Client: The Nif11 domain-containing protein offers a mostly helical site where acidic side chains lie beside oily ones. How does a nanobody satisfy both?

The target: MITRDTLASQLRDYLQRRITRAALVDWAEHAMMDEEFDNQDFETIREITGRLGLADVREFGLTWEDFEGYLSRLGYRAKVDVVQAS

The starting nanobody: QVQLVESGGGLVQTGDSLRLSCAASGRTLSIFREGWFRQAPGKERELVAAIYVFTGAAYYADFAKGRFTISRDNAKNMLYLRMSSLKPEDTAVYYCAARVFRPSGGSREKTDYWGQGTQVTVSS

Consultant: Charges need partners, and nonpolar patches need snug cover. All structures and binding effects here are predicted and could be mistaken. Numbering is sequential along each chain, without an antibody scheme. Replaced residues are the binder's, and the residues they touch are the target's.

Client: R33, in CDR1, forms a salt bridge with E29, hydrogen-bonds to the G53 backbone and rests on L54. If R33I were the only difference, would binding remain the same?

Consultant: No, predicted binding falls sharply, and no reliable pose emerges. Isoleucine can make neither polar bond, which probably explains it.

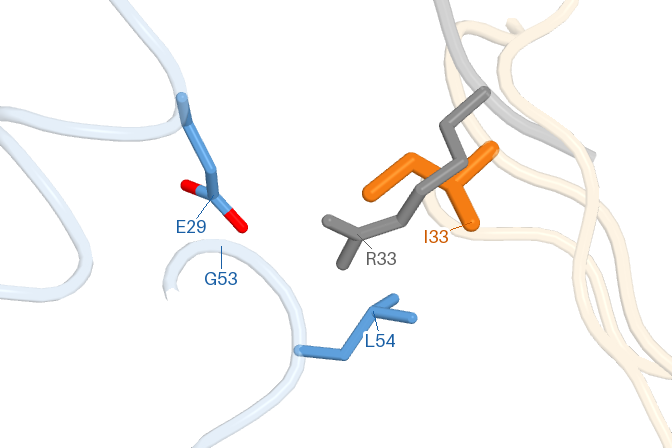
R33I beside target E29, G53 and L54, with the old side chain gray, the new one orange and the target blue. In every panel, a dashed line is a polar contact in that particular model; the text follows the consensus of the predictions, so the two can differ.

Client: F32 touches E29. In CDR2, Y52 contacts M32 and G50, Y59 contacts G50, R51 and L54, and they hydrogen-bond to the G50 and E47 backbones respectively. Does combining F32K, Y52R and Y59F tend to improve or spoil binding?

Consultant: It spoils predicted binding badly, leaving no trustworthy pose. New charges may suit these packing positions poorly, but the effects are inseparable.

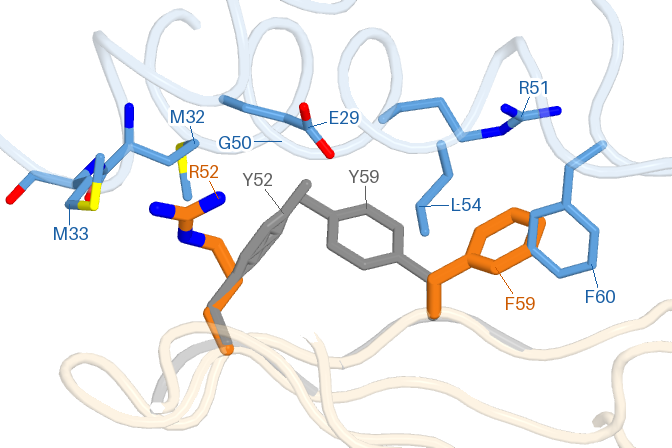
Y59F and Y52R, laid onto the earlier pose, near target M32, G50, R51 and L54.

Client: Would R33A, Y52G and Y59P, replacing that salt-bridging arginine and both tyrosines, improve our hit?

Consultant: No, a large predicted setback, with the placement uncertain. Together they presumably strip away too much bonding and packing surface.

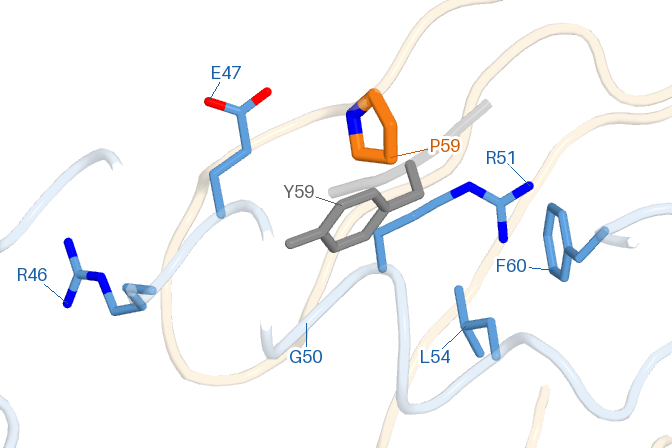
Y59P near target E47, G50, R51 and L54.

Client: R108, in CDR3, hydrogen-bonds to H30, contacts M33 and pairs with D34. With R108H, plus R33K and Y52F, would binding remain the same?

Consultant: No, it is expected to decrease. K33 keeps arginine's contacts. F52 adds G53 and L54 but loses the G50 hydrogen bond, and H108 retains only its bond to H30. Either loss could contribute.

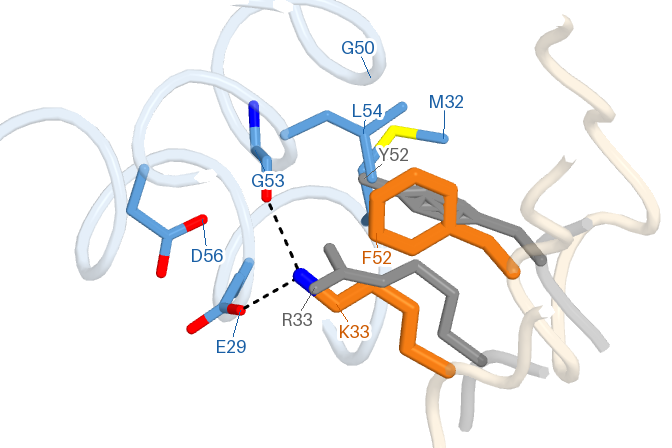
Y52F and R33K near target E29, M32, G50 and G53.

Client: R99, in CDR3, also pairs with E29. Does R99H with Y52F improve or spoil binding?

Consultant: It spoils it severely in the prediction, and no dependable pose appears. Histidine is shorter and mostly neutral, so it may serve E29 poorly, though Y52F could be responsible.

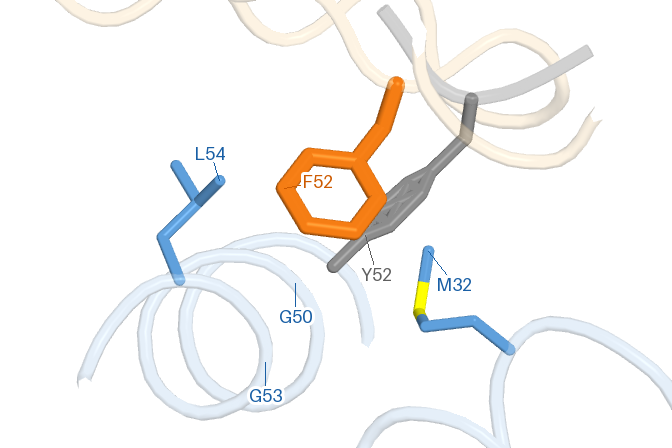
Y52F near target M32, G50, G53 and L54.

Client: Would Y52F alone, removing the hydroxyl that bonds to G50, improve our hit?

Consultant: No, a large computed setback. The ring touches M32, G50, G53 and L54, apparently without making up for that bond. The contacts don't explain why this fares worse than the version that included R33K and R108H.

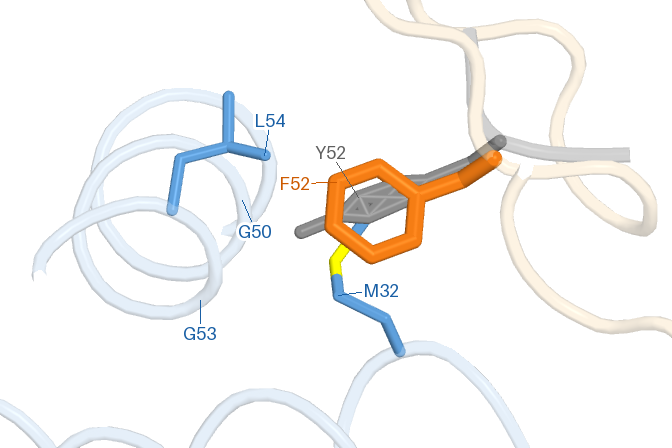
Y52F among target M32, G50, G53 and L54.

Client: A57 in CDR2 grazes M32. In CDR3, F101 rests on M33 and E109 has no lasting contact. With A57L, F101L and E109Q, would binding remain the same?

Consultant: No, it is predicted to increase, making this the best design so far. L57 reaches R46, L101 contacts E29 and M33, and Q109 stays clear. Better packing or less negative charge near an acidic site could each help.

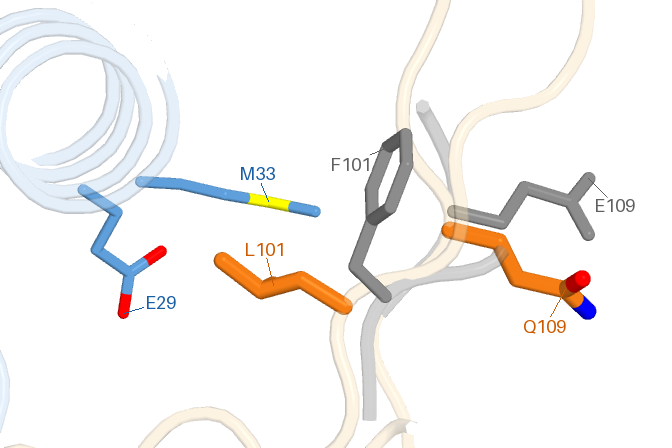
F101L and E109Q, with target E29 and M33.

Client: In that design, R99 pairs with both E29 and D56, and Y52 still bonds to G50. Does R99Q with Y52D improve or spoil binding?

Consultant: It spoils modelled binding badly, with no credible pose. Removing a positive charge and adding a negative one probably both clash with this site's acidity.

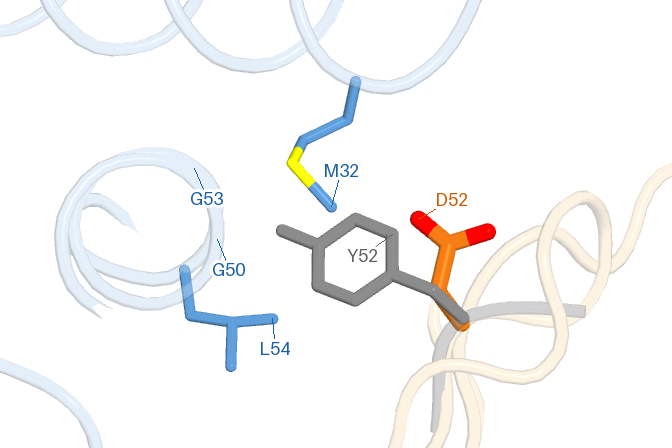
Y52D near target M32, G50, G53 and L54.

Client: L57 leans on R46, while Y59 bonds to the E47 and R51 backbones and covers G50 and L54. Would L57Q with Y59L improve our hit?

Consultant: No, a predicted setback. Q57 bonds to the E47 backbone, but L59 merely touches R51 and L54. The new bond may not repay the lost ring and hydroxyl.

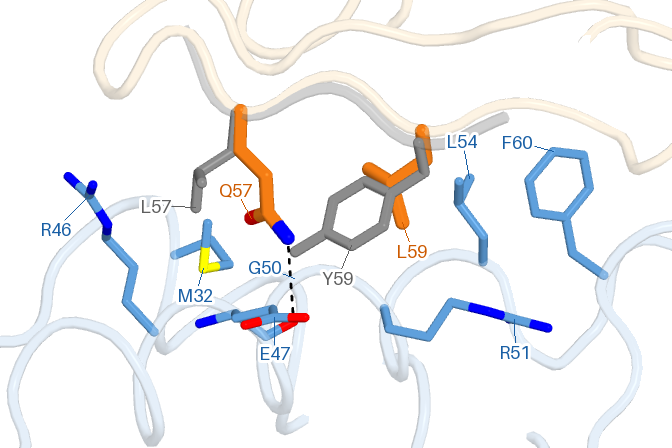
Y59L and L57Q near target R46, E47, R51 and L54.

Client: If R33Y, at the arginine that holds E29 and G53, were the only difference from the best design so far, would binding remain the same?

Consultant: No, it is computed to drop steeply. Of those original partners, tyrosine keeps only L54, suggesting that bulk cannot replace charge here.

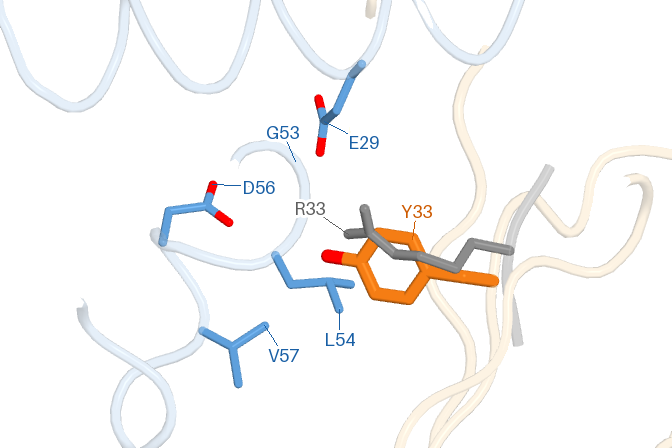
R33Y near target E29, G53 and L54.

Client: F32 now lies against E29, M32 and M33, and K110 in CDR3 pairs with D26 and E29. Does F32Y with K110H improve or spoil binding?

Consultant: It spoils predicted binding greatly. Y32 hydrogen-bonds to E29 and keeps M33 but loses M32, while H110 hardly reaches E29. The lost salt bridges are a plausible cause, though not isolated.

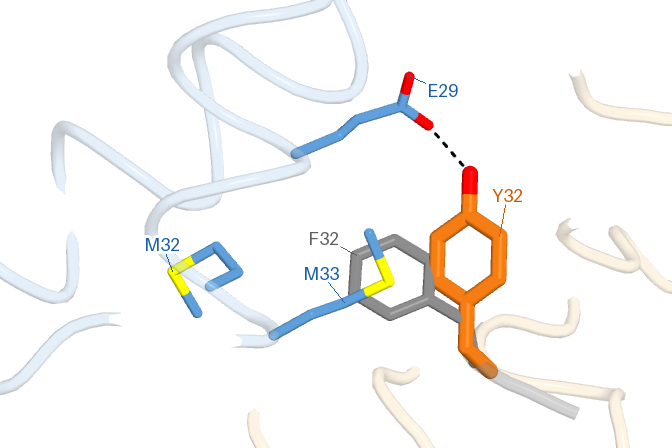
F32Y near target E29, M32 and M33.

Client: Neither L29 in CDR1 nor F54 in CDR2 touches the target consistently. Would L29S with F54R improve our hit?

Consultant: Yes, a predicted improvement, and both join the best design so far. S29 stays clear, while R54 contacts M33 and hydrogen-bonds to the backbones of A31, M32, M33 and E35. Arginine probably suits the carbonyls exposed where this helix ends, although L29S may contribute.

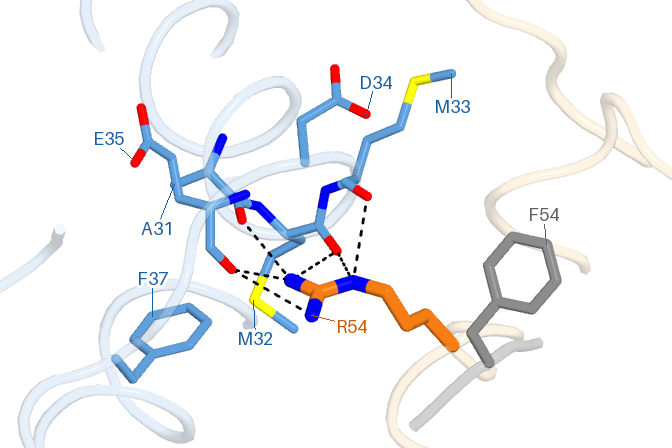
F54R near target A31, M32, M33 and E35.

Client: L101 sits against E29 and M33. With L101I alone, would binding remain the same?

Consultant: Yes, about the same in the prediction, so leucine stays. Isoleucine touches the same pair, suggesting that either shape fits.

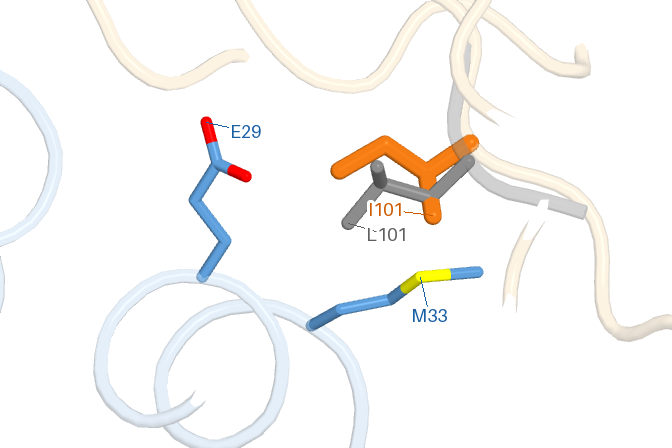
L101I beside target E29 and M33.

Client: R108 at this point only rests on H30. Does R108H improve or spoil binding?

Consultant: It seems to do neither in the model, and arginine stays. Histidine bonds to H30 and adds M33, but binder R54 loses some backbone bonds, perhaps offsetting that.

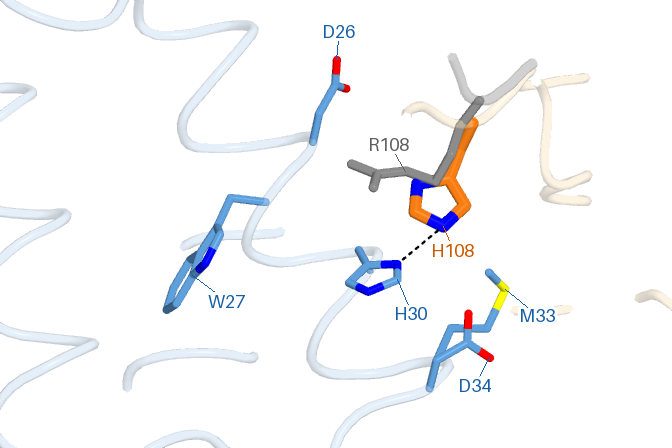
R108H near target H30, M33 and D34.

Client: F32 currently contacts E29 and M33, and L57 contacts R46. Would F32D with L57G improve our hit?

Consultant: No, a major predicted setback, without a convincing pose. Aspartate may repel E29, and glycine leaves no side chain to meet R46.

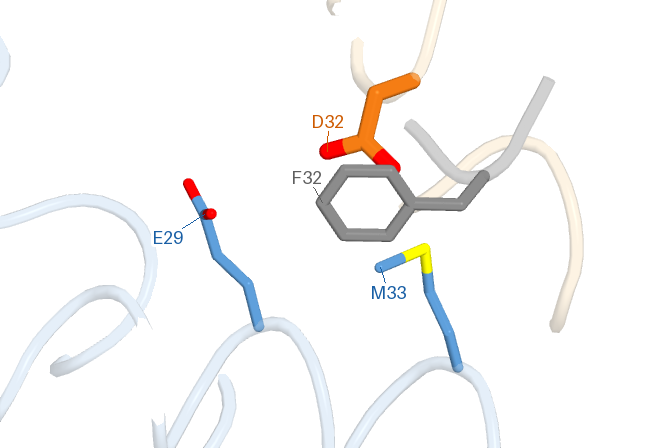
F32D beside target E29 and M33.

Client: If R108Y, at the arginine resting on H30, were the only difference, would binding remain the same?

Consultant: Yes, roughly, as computed, so it isn't kept. Tyrosine covers H30, M33 and D34 and hydrogen-bonds to D34, while binder R54 again loses bonds. Position 108 looks tolerant in this design.

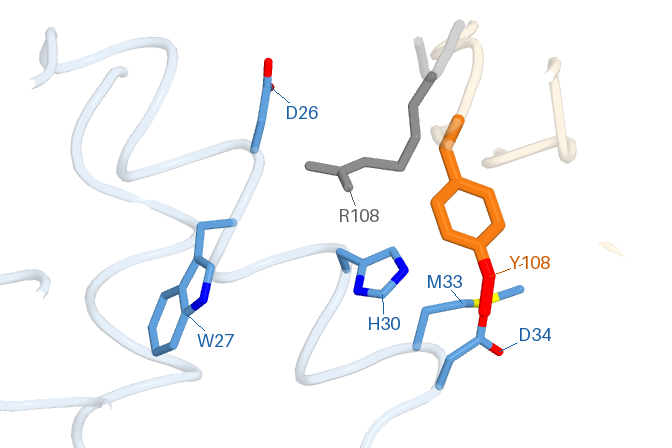
R108Y near target H30, M33 and D34.

Client: Does R33G, removing the side chain that meets E29, G53 and L54, improve or spoil binding?

Consultant: It spoils predicted binding heavily. Glycine makes no lasting contact, consistent with E29 needing a positive partner here.

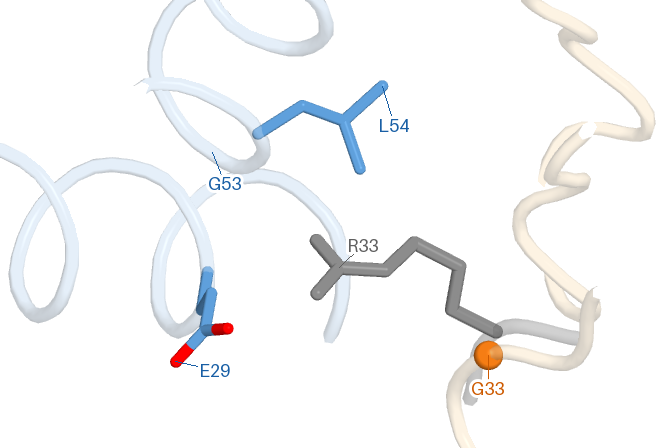
R33G near target E29, G53 and L54.

Client: R33 still holds E29, and Y52 still bonds to G50. Would R33K with Y52F improve the best design so far?

Consultant: No, it's a predicted lateral change, and neither is kept. Lysine preserves all of arginine's contacts, while F52 trades the hydrogen bond for contact with G53 and L54. The hydroxyl therefore seems dispensable in some settings, though the contacts don't show why.

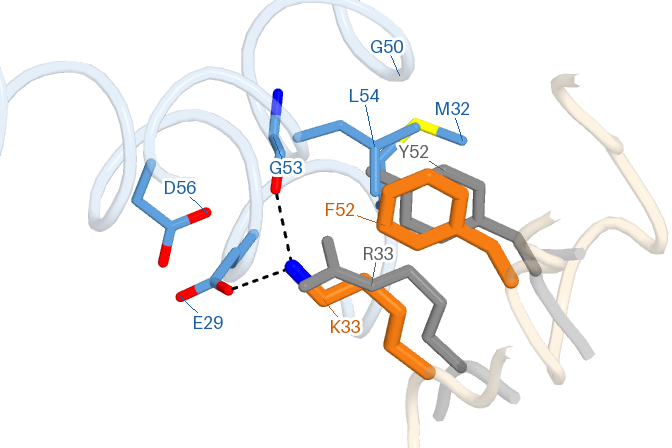
Y52F and R33K near target E29, G50, G53 and L54.

Client: F32 lies against E29 and M33. With F32L alone, would binding remain the same?

Consultant: No, it is predicted to increase, and the replacement is kept. Leucine contacts M32 as well, and binder R45 gains a backbone hydrogen bond to target R58. A smaller, flexible side chain may nestle better against the methionines.

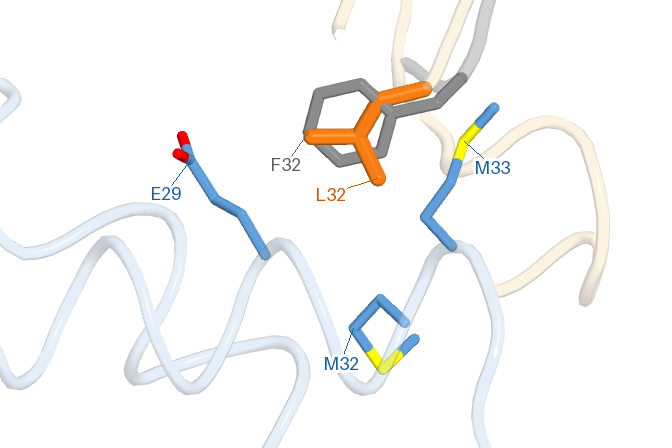
F32L beside target E29, M32 and M33.

Client: Which design comes out best overall?

Consultant: That one, carrying L29S, F32L, F54R, A57L, F101L and E109Q. Its interface is confidently modelled, and its predicted binding is far better than at the start.

Its sequence: QVQLVESGGGLVQTGDSLRLSCAASGRTSSILREGWFRQAPGKERELVAAIYVRTGLAYYADFAKGRFTISRDNAKNMLYLRMSSLKPEDTAVYYCAARVLRPSGGSRQKTDYWGQGTQVTVSS

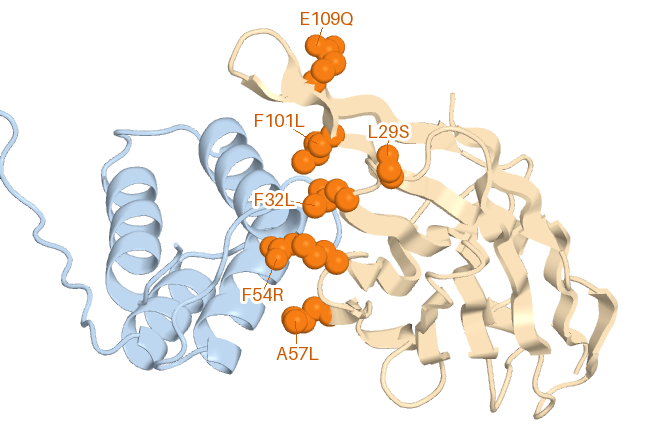
The final complex, with the target pale blue, the binder pale orange and the changed side chains as orange spheres.

Client: So what does this target want from a binder?

Consultant: The predictions favor positive charge around target E29, D26 and D56, supplied by binder R33, R99 and K110. Position 33 has the clearest evidence: only lysine substitutes tolerably, and 99 and 110 change only alongside other replacements.

They also favor nonpolar cover for the target's methionines, with leucine at binder 32 and leucine or isoleucine at 101. The best design adds binder R54 at the helix end, L57 against target R46, and tyrosines at 52 and 59 that combine packing with backbone hydrogen bonds. Binder 108 accepts several side chains.

Avoid an uncharged residue at binder 33 and, more tentatively, acids at 32 or 52, loss of charge at 99 or 110, and removal of either tyrosine's hydroxyl.